Substitutions in a nanobody modelled against Arabidopsis FAD synthetase 1

The target was chloroplastic FAD synthetase 1 (RIBF1) from Arabidopsis thaliana.

Target sequence: AEGLSPVAGGIVALGKFDALHIGHRELAIQAARIGTPYLLSFVGLAEVLGWKPRAPIVAKCDRKRVLSSWASYCGNIAPVEFEIEFASVRHLNPQQFVEKLSRELRVCGVVAGENYRFGYRASGDASELVRLCKDFGISAYIINSVMDKNQVSVNTEEEDSKSKERGQVSSTRVRHALAAGDVRYVTELLGRPHRVISRTRTQDLTSKRGRISLQTSSLLNLPPGNGVYKACSLIVGDKHPISCKVIVDTSNLYIETEEERFHNSDESQEFQLLGIEFG

Starting nanobody, numbered sequentially along the chain: ELQLVESGGGLVQAGGSLTVSCAASGFTFSDYAMGWSRQAPGKERELVAAITYGGSTYYADTVKGRFTISRDNAKNTLYLQMNSLKPEDTAMYYCAAKPDYWGFDLSDDFDYWGQGTQVTVSG

Structure prediction before any mutation:
């Protein structure tokens, strides 16, 4: 067969999957109930749009681990991320995009959130997605937004006993919670502890007076705001996590632990990847 | 450089009305979806309304029917008309922008914000 699409015959979740939060997970879960689940992601957005680069919420090298952790929710099939160059689709109208899904990518179905927008200048909405998918022989499933129902404090009984919500789970909300240093709330939004990845010089992994010092410039994804985080875990290679305290400031991240030296599989490598879980 | 400058906030009585506006510069306005987020003391930031270049809108359930978002593409200006205001609407209101393209939930992924304008609803 001609260049068979990696997602042919699958059920594709549509959206921007920067945080891989519980709303994104729900899309993957629903796709898995229907068929083989994929996440369709766009790459190259900043370049095409003249957009300033931002630190990602999830390090690129950590995305597969997160998606693998969803397998237990997805019938033991971890969803697979499929990337499309944004430049190749930016100017397609909604019909042209659905035609691409049907004829080029050959997907069997799509899942999308109720507020999903697509097509040039976001001209298509969820209703139009359903209508167009029907026209092109693709199943379409619109998934209700996942709401943040956590009650932080009590105002009144009516408010607490009703569907009073802090709003929709979103990547924007994750970024704000991280900036505020509210790592417990970030865990609720993500459905997992936030993991920060550092590409760290091997020489910097030796504890000095019970403290490892890392530059924030070595981080591959967004850390929480400046502060002290007492219930953290340090992950080095395939070793079990090491309990630690982490101090974040503007220029540095300090890890305090009883371990004096940390090694990956090869001490001679100049750099190693280090995982830091907050909360 | 993208800049979003909000204005029009102030003190208003419950049941009253207020319009906030946002002047945008430093980008091609027609390439961006625009929105309003709010943050009350001690609460999380909430997207209140969003609008695409073509005029498609999103509203949070808490404001639907009371707030109207609009944009003047010739003046690079975004508006939020707020009617039937309640004390619960008291918050800092932020203008927001994201590229006007697809693959995104209109209620998510806003990338740029202004400094905000305070709206206080008394009574």
């Amino acid at each position: 067969a001609e260049g068979l699409s990696p997602v042919a015959g699958g059920i594709v979740a549509l959206g921007k999957f920067d945080a891989l939060h519980i709303g994104h997970r729900e899309l993957a879960i629903q796709a898995a109930r229907i068929g083989t689940p994929y996440l369709l992601s766009f790459v190259g957005l900043a370049e095409v749009l003249g957009w300033k680069p931002r630190a990602p919420i999830v390090a690129k090298c950590d995305r597969k681990r997160v998606l693998s952790s969803w397998a237990s929710y997805c019938g033991n099939i971890a969803p697979v991320e499929f990337e499309i160059e944004f430049a190749s689709v930016r100017h397609l109208n909604p019909q042209q995009f659905v035609e691409k899904l049907s004829r080029e990518l050959r997907v069997c179905g799509v899942v999308a959130g109720e507020n999903y927008r697509f097509g040039y200048r976001a001209s298509g909405d969820a209703s139009e997605l359903v209508r167009l998918c029907k026209d092109f022989g693709i199943s379409a499933y619109i998934i209700n937004s996942v709401m943040d129902k956590n009650q932080v404090s009590v105002n009144t009984e009516e408010e607490d006993s009703k569907s009073k919500e802090r709003g929709q789970v979103s990547s924007t909300r994750v970024r704000h919670a991280l900036a505020a240093g509210d790592v417990r709330y970030v865990t609720e939004l993500l459905g997992r502890p936030h993991r920060v990845i550092s590409r760290t010089r091997t020489q910097d992994l030796t504890s000095k007076r019970g403290r490892i010092s890392l530059q924030t410039s070595s981080l591959l994804n967004l850390p929480p705001g400046n502060g002290v985080y007492k219930a953290c875990s340090l992950i080095v290679g395939d070793k079990h996590p090491i309990s630690c305290k982490v101090i974040v400031d503007t220029s540095n991240l300090y890890i305090e632990t009883e371990e004096e030296r940390f090694h990956n599989s090869d001490e001679s490598q100049e750099f190693q990847l280090l995982g830091i879980e907050f909360g | 450089e993208l800049q979003l400058v909000e204005s029009g906030g102030g003190l208003v009585q419950a049941g009253g009305s207020l319009t906030v506006s946002c002047a945008a510069s430093g980008f091609t306005f027609s390439d961006y979806a625009m929105g309003w987020s709010r943050q009350a003391p001690g609460k999380e930031r909430e997207l209140v309304a969003a609008i695409t270049y073509g005029g498609s809108t999103y509203y949070a359930d808490t404001v639907k029917g009371r707030f109207t978002i609009s944009r003047d593409n010739a003046k690079n200006t975004l508006y939020l008309q707020m009617n039937s205001l309640k004390p619960e609407d008291t918050a800092m209101y932020y203008c927001a922008a994201k590229p006007d393209y697809w693959g995104f939930d209109l209620s998510d992924d806003f990338d740029y914000w202004g400094q905000g304008t305070q709206v206080t609803v008394s009574g």

Nothing here was measured; every structure and every effect on binding was predicted.

The complex formed with the binder bearing Asp31Phe and Pro99Ile was predicted to be far looser than with the starting sequence. In CDR3, Pro99 had rested against target Leu49 and Trp51, while Asp31 in CDR1 had only grazed the target. The mutant could not be placed reliably, so neither substitution could be singled out. The starting design remained the parent sequence.

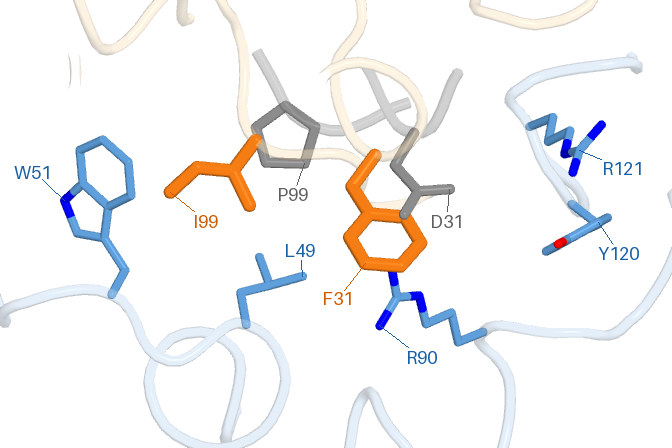
Pro99Ile and Asp31Phe, with old side chains in gray, new ones in orange, and target Leu49, Trp51, Arg90, Tyr120 and Arg121 in blue. Only one of the repeated predictions is pictured each time, with dashes for its possible hydrogen bonds; the discussion ignores those that don't recur across predictions.

The Tyr32Leu, Asp108Ser mutant kept roughly the same predicted affinity. In CDR3, Asp108 had hydrogen-bonded to the backbone of target Ser171 and Thr172, whereas serine bonded to target Gln168. In CDR1, Leu32 settled against target Trp51, possibly offsetting the lost bonds. Neither substitution was retained.

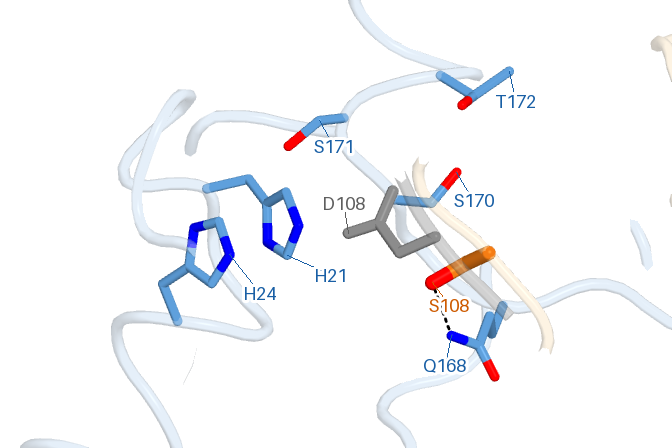
Asp108Ser beside target Gln168, Ser170, Ser171 and Thr172.

When Tyr53Ser, Gly54Glu and Asp100Ser were made, computed binding was comparable to that of the parent sequence. In CDR2, Ser53 exchanged tyrosine's packing against target Arg121 for a hydrogen bond to its backbone. Binder Glu54 and Ser100 also met that arginine, and the Ser100 main chain bonded to target Ala122. These added contacts brought no clear gain, and the mutant was set aside.

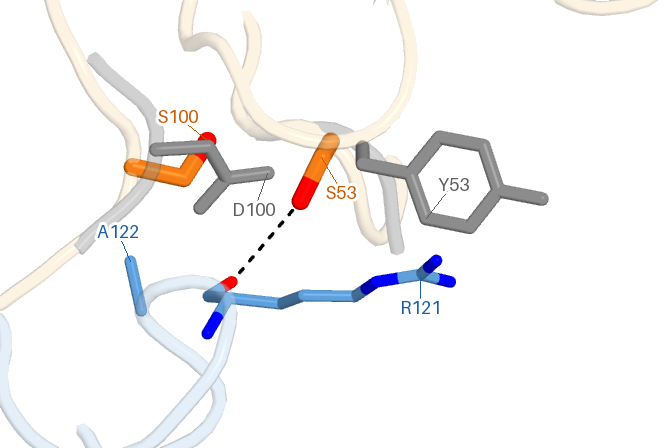
Asp100Ser and Tyr53Ser with target Arg121 and Ala122.

Asp100Ser with Asp109Glu, both in CDR3, was predicted to benefit binding. The longer Glu109 formed a salt bridge with target Lys16, which aspartate had merely touched, although it stayed near the like charge of target Asp18. Binder Ser100 lay against target Arg121. Either change could have helped, and both entered the parent sequence.

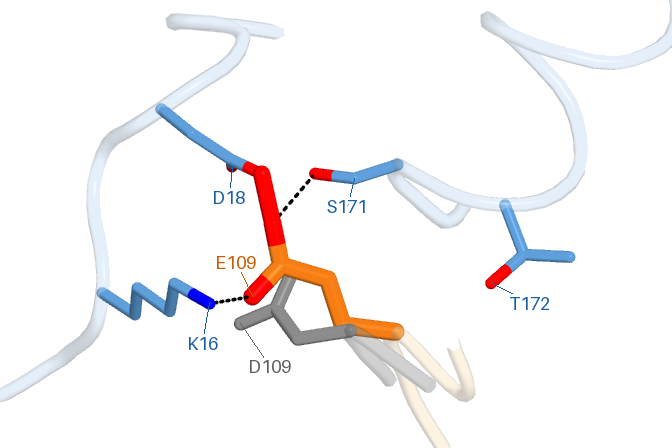
Asp109Glu among target Lys16, Asp18, Ser171 and Thr172.

For Tyr53Ser, Asp108Glu and Glu109Asp, the affinity prediction was a slight decline from the parent sequence. Binder Ser53 again bonded to the backbone of target Arg121, but Glu108 lost the hydrogen bond to the target Ser171 backbone, and Asp109 lacked the salt bridge to target Lys16. These polar losses may have outweighed the gain. The mutant was dropped.

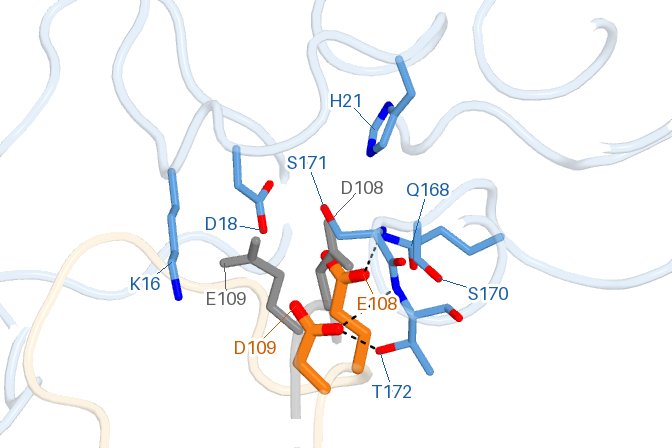
Glu109Asp and Asp108Glu with target Lys16, Asp18, Ser170, Ser171 and Thr172.

With Tyr53Ser, Ser100Thr and Glu109Asp applied, modelled binding was maintained. Binder Thr100 touched target Arg121 as serine had, and this time Asp109 paired with both Lys16 and Arg54 of the target, so the shorter acid could reach them. CDR2 gained hydrogen bonds to the target backbone while framework contacts with target His176 and Tyr185 disappeared. The parent sequence was unchanged.

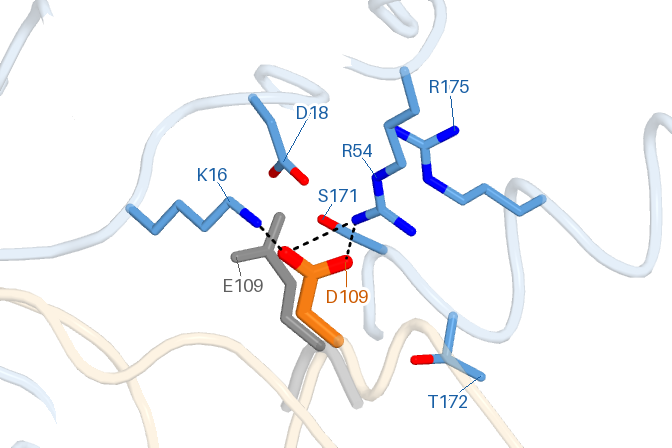
Glu109Asp near target Lys16, Asp18, Arg54 and Thr172.

The binder bearing Tyr53Glu, Leu106Glu and Asp111Gln was expected to form a far looser complex than the parent sequence. In CDR3, Leu106 had lain against target Arg117 and Asp111 had formed a salt bridge with target Arg54; in CDR2, Tyr53 had leaned on target Arg121. Putting a charge at a packing position and removing an ion pair were both plausible costs, but no dependable binding geometry emerged to distinguish them. The mutant was discarded.

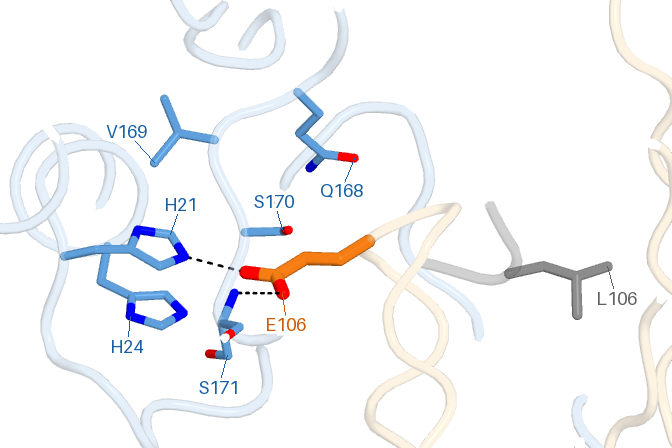
Leu106Glu, with the old binder laid onto the new pose, near target His21, His24, Gln168 and Ser170.

The Tyr53Ser, Glu109Asp, Asp111Glu mutant gained predicted affinity. Binder Asp109 paired with target Lys16 and Arg54, and Glu111 preserved the salt bridge to that arginine. Binder Thr52, Ser53, Gly54 and Tyr101 hydrogen-bonded to the target backbone at Arg121 or Ala122, suggesting that a small residue at 53 let CDR2 approach closely. Similar contacts had appeared earlier without benefit, so the gain could be assigned only to the combination, which became the parent sequence.

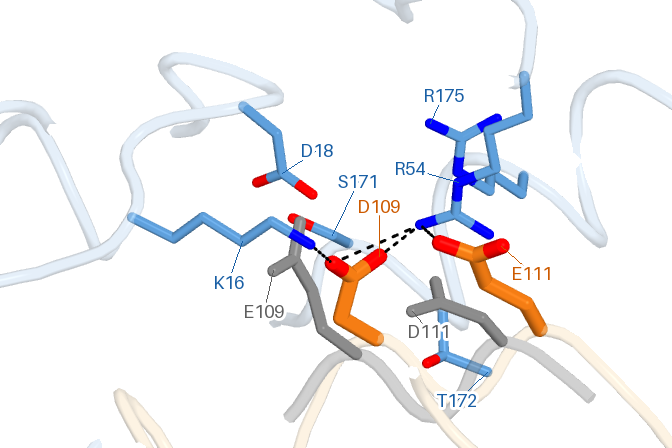
Glu109Asp and Asp111Glu with target Lys16, Asp18, Arg54 and Thr172.

When Phe104His was made in CDR3, binding was predicted to be slightly poorer. Phenylalanine had nestled among target Gly15, Lys16, Phe42 and Leu45. Of these, histidine retained only Lys16, though the main-chain bond to target Arg117 survived. The smaller, more polar ring probably suited this partly hydrophobic site less well, and Phe104 stayed.

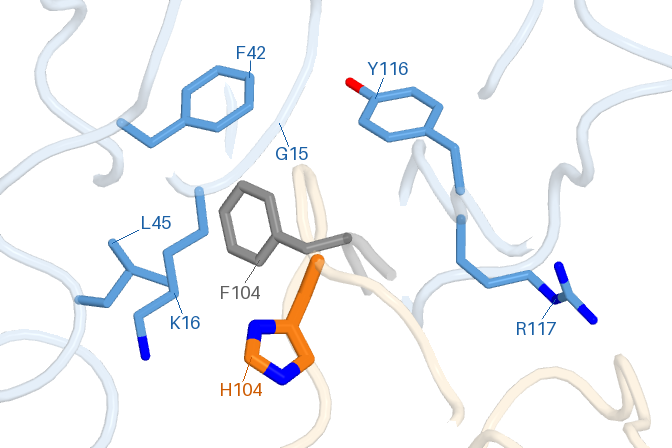
Phe104His among target Gly15, Lys16, Phe42, Leu45 and Arg117.

Ser53Thr with Asp108Glu was computed to be detrimental relative to the parent sequence. Threonine kept the bond to the target Arg121 backbone, but its neighbours Thr52 and Gly54 lost hydrogen bonds to that loop. Binder Glu108 gave up aspartate's bonds to target Ser170, Ser171 and Thr172 and approached target Asp18. Lost bonding and charge repulsion may both have contributed, and neither substitution was kept.

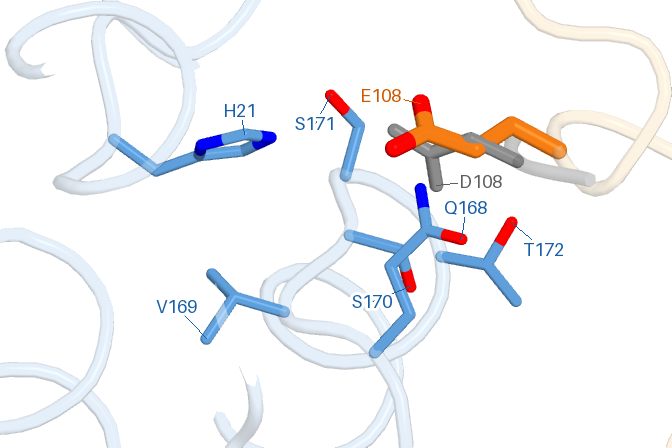
Asp108Glu beside target Gln168, Ser170, Ser171 and Thr172.

For Ser30Asp, Asp31Tyr and Leu106Ile, predicted affinity showed an improvement over the parent sequence. Binder Ile106 preserved the main-chain bond to target Asn115 and the contact with target Arg117, and also packed against Asn115, perhaps because isoleucine branches nearer the backbone. In CDR1, Asp30 and Tyr31 only brushed target Arg121 and Trp51, respectively. These modest changes did not establish the source of the gain. All three were carried forward.

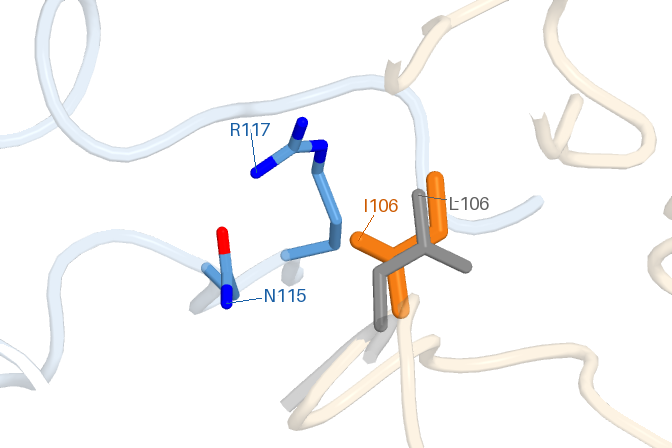
Leu106Ile with target Asn115 and Arg117.

With Ile106Leu and Asp108Glu applied, binding was expected to hold about steady. Leucine lost the packing against target Asn115, and glutamate touched target Ser170 without aspartate's hydrogen bonds to target Ser171 and Thr172. The contacts did not explain why these losses were tolerated. The parent sequence stood.

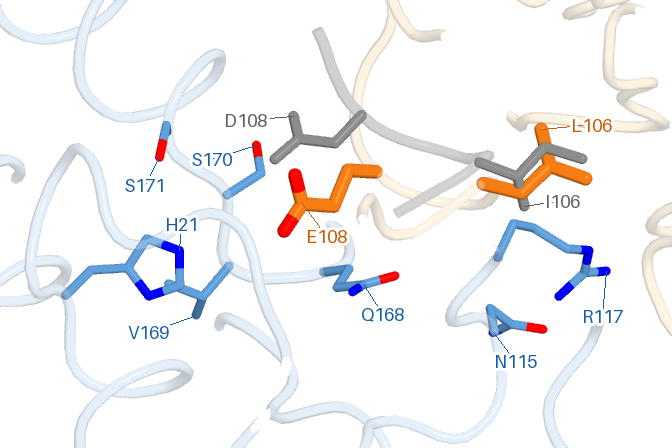
Asp108Glu and Ile106Leu with target Asn115, Arg117, Ser170 and Ser171.

The complex with the binder bearing Ile106Leu, Asp108Tyr and Glu111Asp was modelled as far looser than with the parent sequence. The binder shifted on the target, Tyr108 found no stable partner, and Leu106 lacked the main-chain bond to target Asn115. Binder Asp111 still paired with target Arg54. Since leucine had been tolerated at 106, the bulky tyrosine was the likeliest cause, though it was not tested alone. The mutant was rejected.

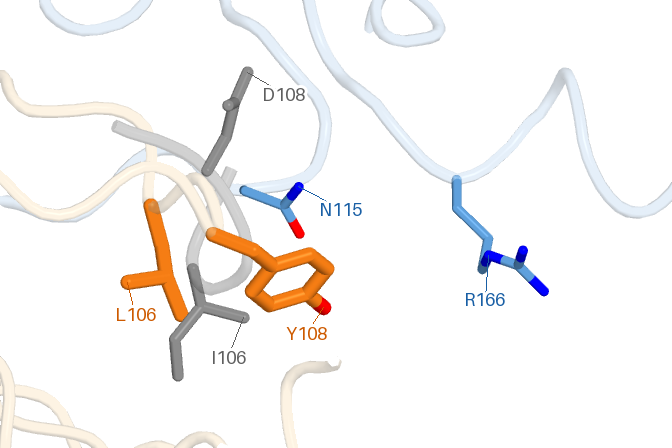
Asp108Tyr and Ile106Leu, with the old binder laid onto the new pose, near target Asn115 and Arg166.

The Ser100Leu mutant kept about the same predicted affinity. Serine had only skimmed target Trp51, and leucine made similarly faint contact with target Trp51 and Ala122. This side chain appeared to contribute little to the interface, and Ser100 remained.

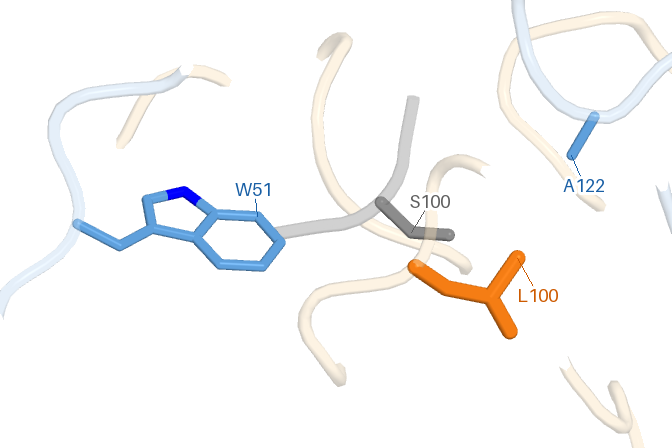
Ser100Leu near target Trp51 and Ala122.

When Glu111Asp was made alone, binding was predicted to be better than with the parent sequence. The shorter acid kept the salt bridge to target Arg54 and added a hydrogen bond to target Thr172. Elsewhere, binder Tyr31 engaged target Trp51 and Arg90, while binder Glu44 lost its salt bridge to target Arg173. The opposite substitution had been part of an earlier gain, so the preferred length may have depended on the surrounding sequence. Asp111 was kept.

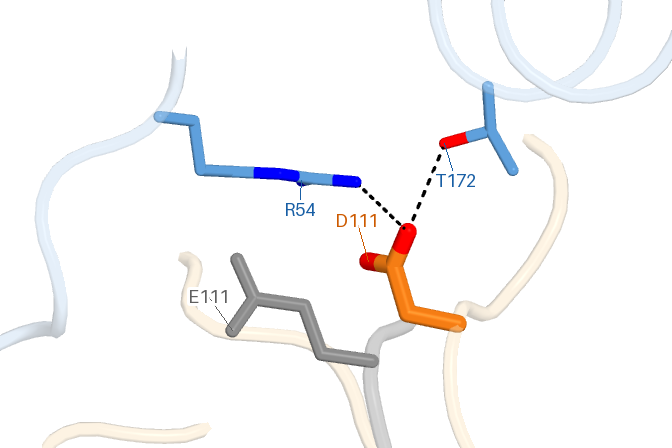
Glu111Asp with target Arg54 and Thr172.

This mutant was the best design overall, with a confidently modelled interface and far better predicted binding than the start. It carried Ser30Asp, Asp31Tyr, Tyr53Ser, Asp100Ser and Leu106Ile, with positions 109 and 111 back at aspartate.

Final sequence: ELQLVESGGGLVQAGGSLTVSCAASGFTFDYYAMGWSRQAPGKERELVAAITSGGSTYYADTVKGRFTISRDNAKNTLYLQMNSLKPEDTAMYYCAAKPSYWGFDISDDFDYWGQGTQVTVSG

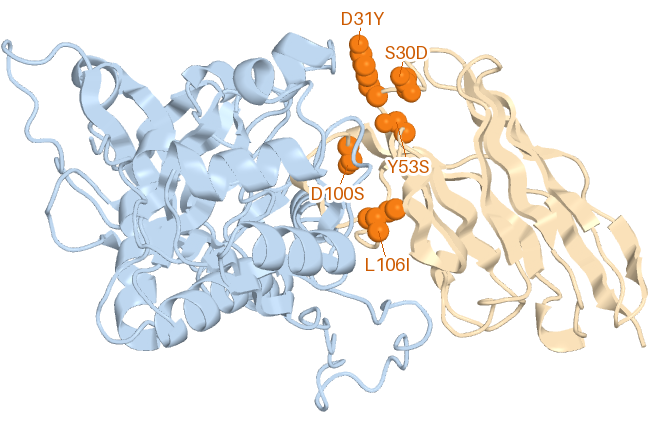
The whole final complex, with the target in pale blue, the binder in pale orange and side chains that differ from the start as orange spheres.

The predictions favored a CDR3 with an aromatic core followed by acidic residues. Binder Pro99 and Tyr101 covered the target's Leu49 and Trp51 patch, and Trp102 sat among target Phe42, Phe86, Val89, Leu92 and Phe97, although Tyr101 and Trp102 were never varied. Phenylalanine was slightly preferred to histidine at 104. An aliphatic residue suited 106, where the binder's main chain bonded to target Asn115.

Aspartates at binder 108, 109 and 111 suited the basic and polar target surface around Arg54 and Ser170 to Arg173, although glutamate at 109 or 111 also appeared in improved mutants. Position 108 tolerated serine and, in one setting, glutamate. Outside CDR3, the favored combinations placed a small Ser53 by the backbone of target Arg121, an acidic Asp30 by its charge, and an aromatic Tyr31 against target Leu49 and Trp51. Binder position 100 was permissive. The predictions argued most strongly against mutants that replaced Pro99, put a bulky ring at 108, or charged 106 while neutralizing 111, though each of these changes was seen only alongside other substitutions.